The binding site on this ArsR-family transcriptional regulator from Chthonomonas mixes oily and polar chemistry. Its helices expose leucine, isoleucine and aromatic side chains among serines and charged residues, so a binder has to cover nonpolar surface without stripping water from polar groups and leaving them unpartnered. All structures and binding outcomes described here come from computation, not measurement.

Target sequence: MNDLLLFAKAISDPIRLRILYALREGELCVCELADALELRQSTLSTHLQIIRQAGLVQTRREGRWVYYALEPATRPLLDELFAAYRASLEADRRLKRDAERIQQRLAMRECGCCVLGFYQLDRGGGEER

Starting minibinder, 63 residues: GSISEEEFVEAFREFLKTPRAREWFRKQGFKPTVEELREEREKAEDEFSKQMYQALIEAAEEA

Predicted structure:
């Protein structure tokens, strides 16, 4: 069941907005999302459940990894939401860092698949949440 | 470094006015009443969520 209340809940949290924005880059596994966004996996799992209940993502399993992608039927809606917010998105340092880390994880894939799993990118002076 | 919540709420209000958002919401099989939206707003524990529900209430009353 996909209704307005589930949608509102899913997008009314900065972390969930970061997750949704990150998935615009393409399909990502849970480990890649957790690493790129610098989140504990338990925190990420809770947020993904809310996003999935809202019908905003679809999943597929490949081997031991679950990959998340934006639901194609709602992707244009989300794109329009983020387009309305574009000026603030371009200035947001957290989203820029997320995007850079996502690109680093995607570059580490083998044959288009996540192979590192729980590997953590160098966080430098970054704060772990 | 986090998403500006106040700026996002304003963007959400503008988003709700777009033809795509209106069409998507029209197609949903189950829609909350204004009263249900108010209940969710009152249950929300943070100002960002309250403002997001308020934007939805405004859109529903305008429709």
């Amino acid at each position: 069941m996909n209704d307005l209340l589930l949608f509102a809940k899913a997008i009314s949290d900065p972390i969930r907005l970061r997750i949704l924005y990150a998935l615009r880059e393409g399909e990502l596994c849970v480990c890649e999302l957790a690493d790129a966004l610098e989140l504990r996996q338990s925190t990420l799992s809770t947020h993904l459940q809310i996003i999935r209940q809202a019908g905003l993502v679809q999943t597929r399993r490949e081997g031991r990894w679950v990959y998340y992608a934006l639901e194609p039927a709602t992707r244009p809606l989300l794109d329009e939401l983020f387009a309305a917010y574009r000026a603030s998105l371009e200035a947001d340092r957290r989203l820029k860092r997320d995007a850079e880390r996502i690109q680093q994880r995607l570059a580490m894939r083998e044959c288009g698949c996540c192979v590192l799993g729980f590997y953590q990118l160098d966080r430098g002076g970054g704060e772990e949440r | 470094g986090s998403i500006s919540e106040e700026e996002f709420v304003e963007a959400f209000r503008e988003f709700l006015k777009t033809p795509r958002a209106r069409e998507w919401f029209r197609k949903q099989g189950f829609k909350p009443t204004v009263e249900e939206l108010r209940e969710e707003r009152e249950k929300a524990e943070d100002e960002f969520s309250k403002q997001m529900y308020q934007a939805l209430i405004e859109a529903a009353e305008e429709a």

In the starting model, binder helices 1 and 2 lie against the target stretch from P76 to S88 and also reach its N-terminal helix. Binder helix 4 runs along target residues L4 to L17. Each step makes several changes to the parent sequence, meaning the best design so far, and is judged against it.

## Step 1: Positions 3, 11 and 30

I3L+A11E+F30I ranks far worse than the starting design. Binder loop residue 3 leaves target L17, Y85 and L95 for S88 and a backbone hydrogen bond to D92. In helix 1, E11 keeps target Y85 and trades A84 for a hydrogen bond to S88, while loop residue 30 has no lasting target contact in either form. Binder S4 and E7 lose their hydrogen bonds to target Y85 and S88. These losses may contribute, but no single change can be blamed.

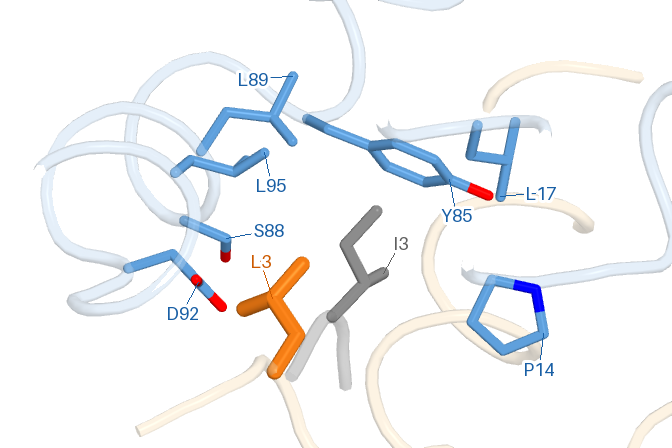
I3L near target L17, Y85, S88 and D92, with the old side chain gray, the new one orange and target residues blue. Dashes in these pictures mark polar contacts in a single prediction; the text follows the consensus of the predictions, so the two can differ.

## Step 2: Positions 8, 11 and 33

F8L+A11E+T33Q is predicted to be harmless, ranking about level, and is not carried forward. The smaller L8 in helix 1 holds target Y85 but no longer reaches L17 or L81. Binder E11 again bonds to target S88, loop residue Q33 meets target L4, and binder F12 picks up target L81. Gains and losses plausibly cancel.

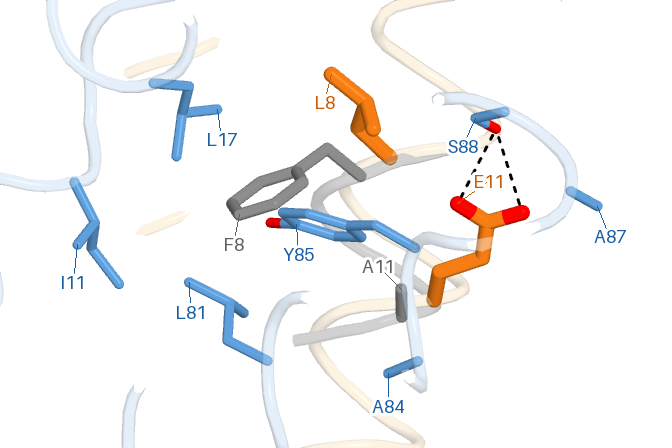
F8L and A11E beside target L17, L81, Y85 and S88.

## Step 3: Positions 8, 51 and 52

F8L+Q51G+M52I outperforms the starting design in silico and becomes the parent sequence. L8 again keeps only target Y85, while binder F12 spreads onto target L81 and Y85 and binder I3 moves to target D92. In helix 4, I52 covers target I11 and S12 as methionine did, and residue 51 stays off the interface. The less flexible isoleucine may fill that space at a lower cost in lost motion, but the contacts do not establish which change helps.

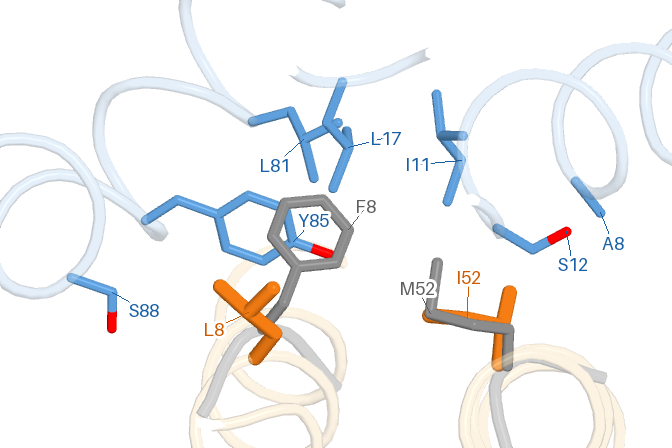
F8L and M52I with target I11, S12, L17, L81 and Y85.

## Step 4: Positions 1, 48 and 49

G1H+F48Y+S49T is expected to reduce affinity sharply. In helix 4, Y48 gains a hydrogen bond to the backbone of target I11 but gives up L17. H1 and T49 preserve the existing bonds to the backbone of target R93 and S12. Binder I52 and L56 lose target I11 and L4, suggesting that helix 4 sits less snugly and that the new polar contact does not make up for it.

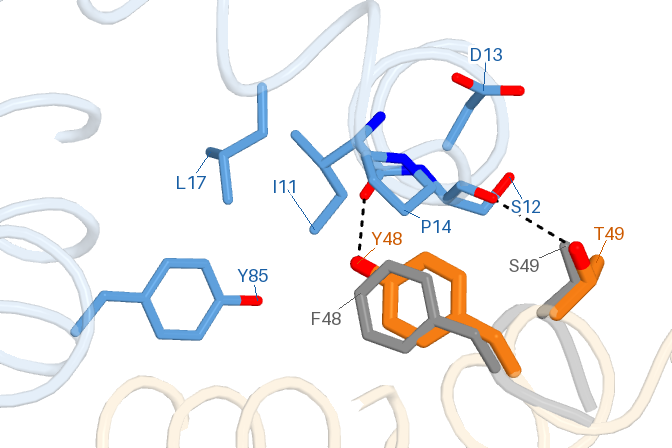
F48Y and S49T against target I11, S12, D13, P14 and L17.

## Step 5: Positions 11, 25 and 31

A11S+F25D+K31M underperforms by a wide margin in silico. S11 still meets target Y85, and loop residue M31 reaches target L4. However, the ring of F25 in helix 2, which covered that leucine, gives way to an aspartate that only grazes it. Putting a charge beside this oily side chain is a likely cost, though it is not tested alone.

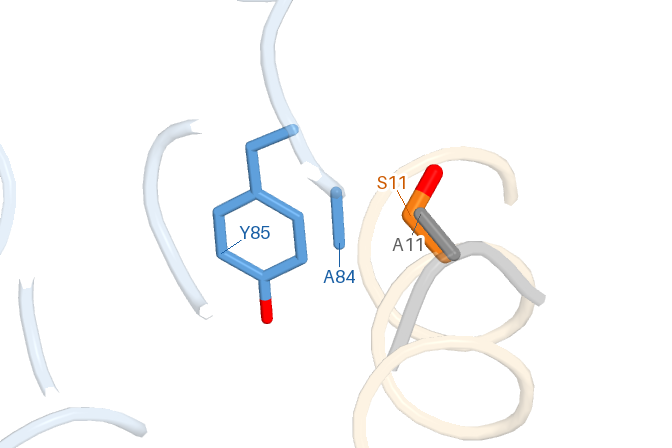
A11S next to target A84 and Y85.

## Step 6: Positions 5, 18 and 21

E5T+T18Q+A21V is predicted to be very harmful. Residue 5 loses its faint contact with target P14, and residue 18 stays at the fringe of target E80. In helix 2, V21 presses against target L77 and E80, while binder R20 loses target L77 and binder W24 loses target L4. The added bulk may displace its neighbors, so a new contact need not be a net gain.

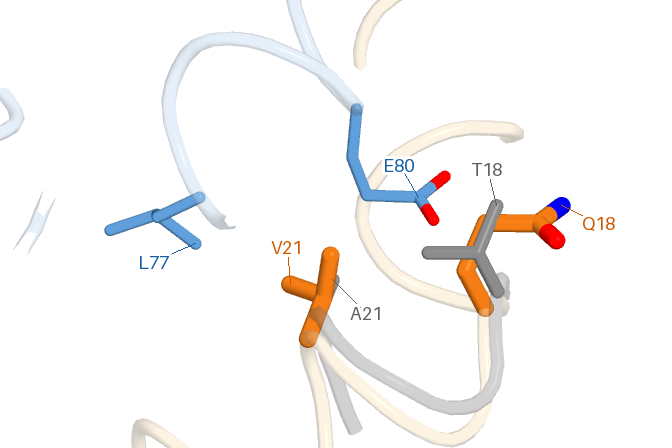
A21V and T18Q by target L77 and E80.

## Step 7: Positions 1, 15 and 48

G1K+F15N+F48Y ranks far worse, and the binder cannot be placed reliably on the target. In the parent sequence, F15 of helix 1 nestles among target F7, L77, E80 and L81, F48 covers target S12, D13 and L17, and G1 bonds to target R93 through its backbone. Small, polar asparagine is probably a poor substitute in the mostly nonpolar recess around F15.

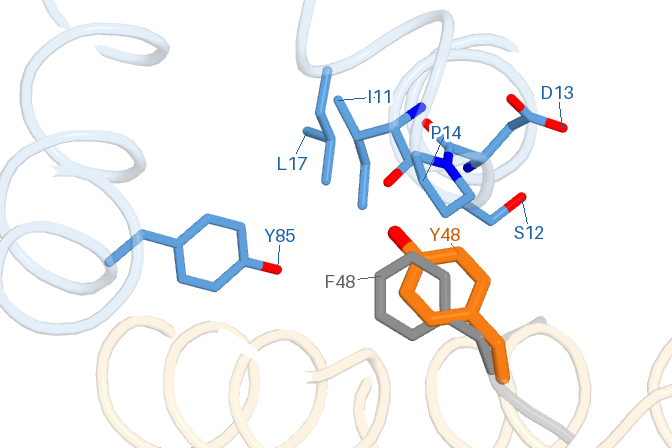
F48Y, overlaid on the parent sequence's pose, with target S12, D13, P14 and L17.

## Step 8: Positions 11, 15 and 25

For A11G+F15A+F25T, a large drop in affinity is expected. No dependable complex emerges, so only the old contacts offer clues. Every change removes nonpolar surface: A11 from target Y85, F15 from the recess by target F7 and L81, and F25 from target L4. Glycine may also loosen helix 1.

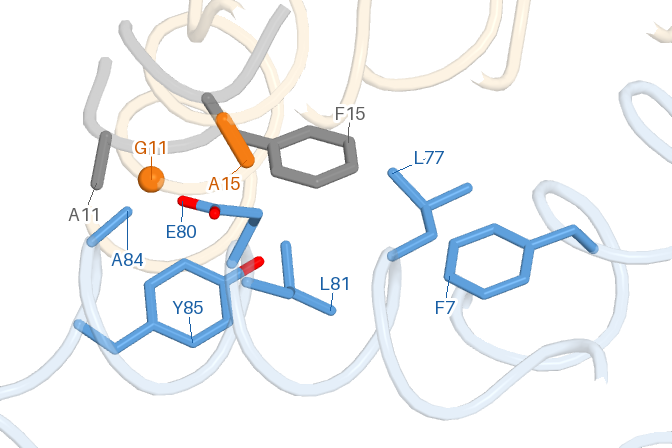
F15A and A11G among target F7, L77, L81 and Y85.

## Step 9: Positions 32, 48 and 56

P32Y+F48K+L56W strongly underperforms in silico, leaving the binding geometry uncertain. In the parent sequence, loop residue P32 rests on target N2, L4 and L5, and L56 of helix 4 also meets target L4. Large rings could crowd that area, while K48 brings a charge to where a phenyl ring met target L17.

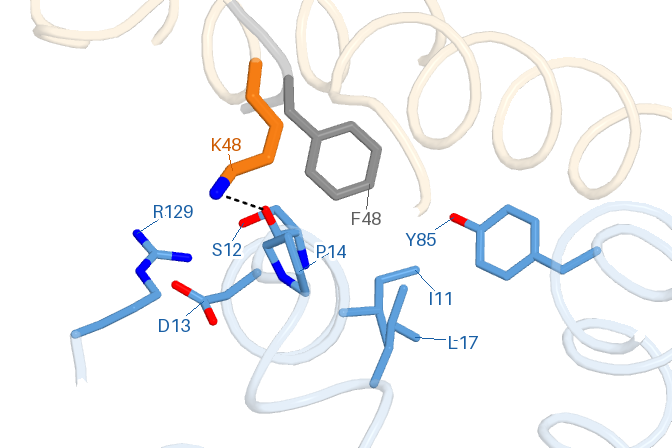
F48K near target S12, D13, P14 and L17.

## Step 10: Positions 7, 15 and 48

E7Q+F15I+F48M is predicted to be highly harmful, and its new contacts cannot be assigned with confidence. Binder E7 only brushed target S88, so suspicion falls on the phenylalanines, which faced target F7 and L81 at position 15 and target L17 at position 48. Both replacements are hydrophobic, which suggests that ring shape matters at one or both positions.

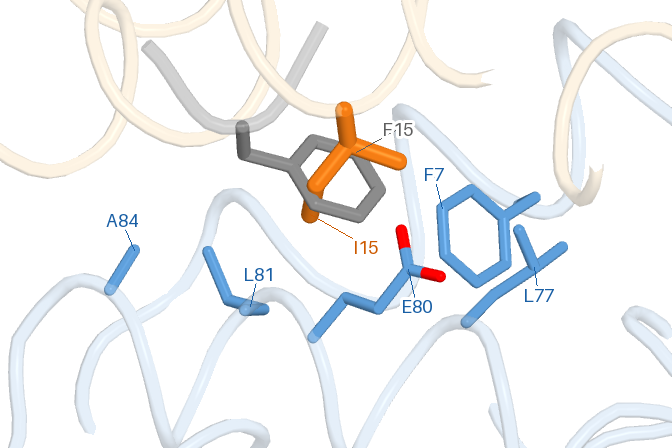
F15I among target F7, L77, E80 and L81.

## Step 11: Positions 8, 31 and 53

L8Q+K31R+Y53I ranks much worse than the parent sequence. Q8 exchanges packing against target Y85 for a backbone hydrogen bond, and R31 gains one with target N2. In helix 4, I53 loses the contact that tyrosine made with target A8. Binder I3 and F12 also let go of target D92 and Y85, respectively. The new bonds apparently fail to repay the lost packing.

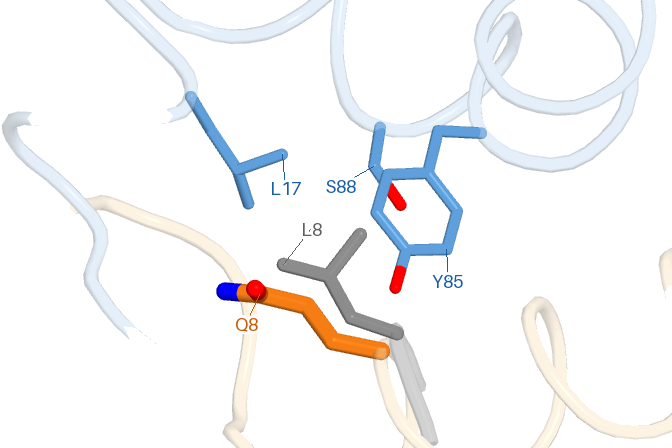
L8Q beside target L17, Y85 and S88.

## Step 12: Positions 12, 15 and 48

F12W+F15V+F48W is expected to reduce affinity greatly. W12 reaches target L77 and L78 but leaves Y85, V15 falls short of target F7, and W48 swaps target L17 for P14. Binder R20 gains a salt bridge with target E80, yet L8 and W24 lose target Y85 and L4. Resizing these central side chains seems to shift the fit across the interface.

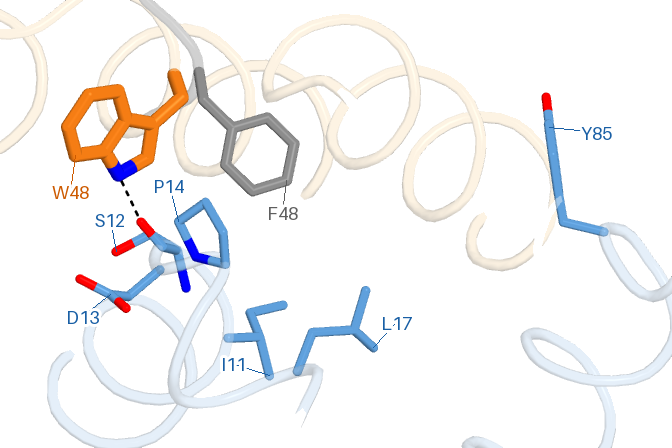
F48W against target S12, D13, P14 and L17.

## Step 13: Positions 15, 37 and 49

In silico, F15N+L37M+S49T underperforms severely and yields no trustworthy bound arrangement. L37 in helix 3 only skimmed target L4 and L5, and T49 can keep the bond to target S12, as step 4 shows. Removing the F15 ring from target F7, L77 and L81 is the likeliest cause, this time with F48 intact.

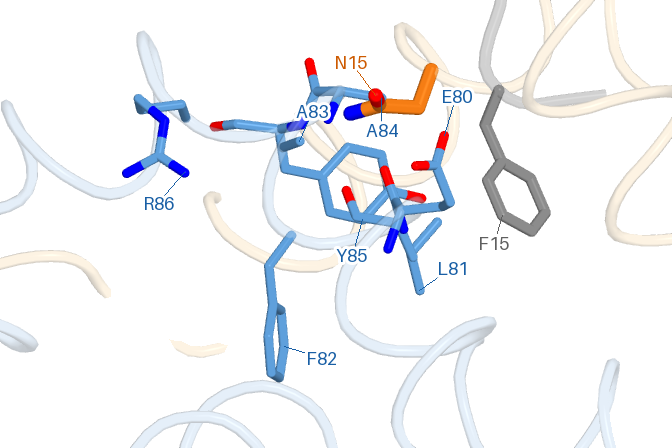
F15N, overlaid on the parent sequence's pose, with target E80, L81, A84 and Y85.

## Step 14: Positions 8, 25 and 48

L8P+F25Y+F48N ranks far worse. P8 nearly loses target Y85, and proline, lacking a backbone NH, may distort helix 1. Y25 still covers target L4. N48 bonds to the backbone of target S12 but gives up the ring's packing against S12, D13 and L17, probably another unfavorable trade of buried surface for a polar contact.

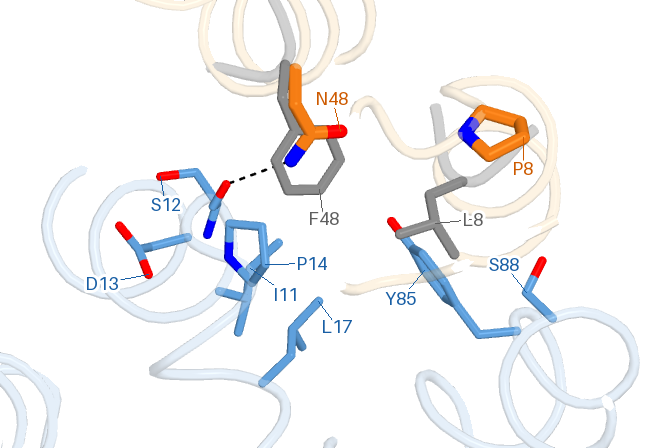
F48N and L8P with target S12, D13, L17 and Y85.

## Step 15: Positions 3, 12 and 52

I3H+F12I+I52L is predicted to be very harmful, with no well-defined complex to inspect. In the parent sequence, I3 lies against target D92, F12 bridges target I11, L81 and Y85, and I52 covers target I11 and S12. Isoleucine at position 12 may be too short to span that gap, although the other changes could share the blame.

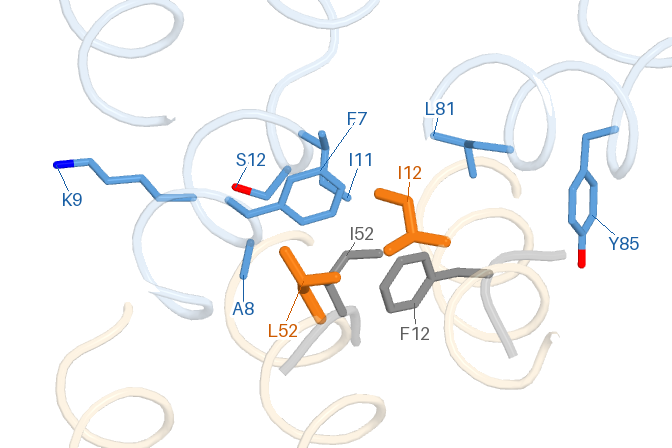
I52L and F12I near target I11, S12, L81 and Y85.

## Step 16: Positions 3, 11 and 20

I3L+A11E+R20V is expected to enhance affinity and becomes the parent sequence. L3 keeps the backbone bond to target D92 and extends its packing to S88 and L89. E11 stays against target Y85 and adds a hydrogen bond to S88, a role suited to glutamate's nonpolar stem and polar tip. In helix 2, V20 meets target L77 and E80, where arginine met P76 and L77.

I3L+A11E also appears in step 1, with the opposite outcome. Here residue 3 has already left target L17 and Y85, so leucine may have less to lose. The accompanying change differs too, so the effect of the background cannot be separated from that of R20V or F30I.

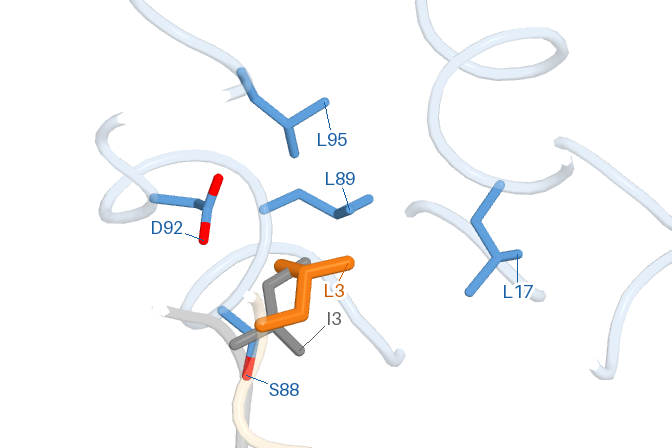
I3L beside target S88, L89 and D92.

## Step 17: Positions 5, 32 and 52

E5D+P32F+I52Y ranks far worse than the new parent sequence, and its placement on the target is unresolved. E5 had only a glancing contact with target P14, whereas P32 fitted against target L4 and L5, and I52 against target I11. Aromatic rings may be too bulky at either place, and losing proline may relax the loop.

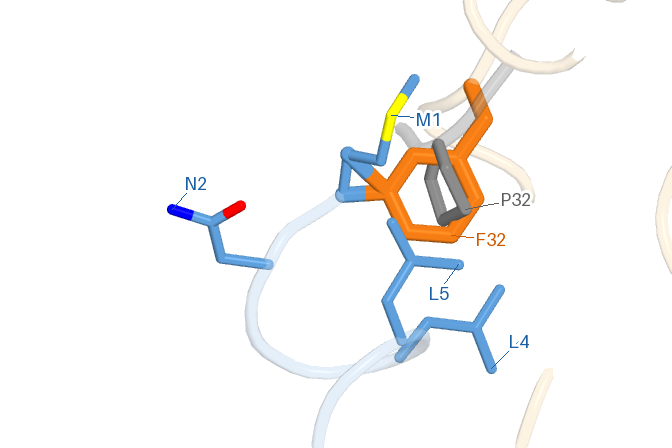
P32F by target N2, L4 and L5.

## The resulting design and its interface

The best design comes from step 16 and carries I3L+F8L+A11E+R20V+Q51G+M52I. It ranks far better than the starting design, and its interface is predicted with confidence.

Final sequence: GSLSEEELVEEFREFLKTPVAREWFRKQGFKPTVEELREEREKAEDEFSKGIYQALIEAAEEA

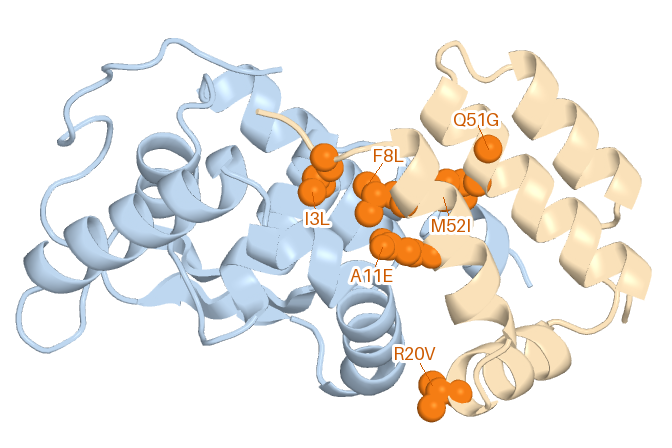
The final complex, with the target pale blue, the binder pale orange and side chains that differ from the start as orange spheres.

The predictions favor a hydrophobic center built on binder phenylalanines: F12 across target I11, L81 and Y85, F15 among target F7, L77, E80 and L81, and F48 over target S12 to P14 and L17. Every variant replacing one of them ranks far worse, though always alongside other changes. The target's N-terminal helix calls for further nonpolar cover, with binder W24, F25, P32 and L56 around target L4, Y53 on target A8 and I52 on target I11.

Around that center, the favored design uses aliphatic side chains: L3 by target L89 and D92, L8 on target Y85 and V20 on target L77. Its hydrogen bonds accompany the packing, linking binder E11 to target S88, S49 to the backbone of target S12, and L3 to target D92. The predictions argue against trading nonpolar contact for polar side chains at binder positions 8, 15, 25 and 48, resizing the central rings, adding aromatic bulk at positions 32 and 52, or placing proline in helix 1.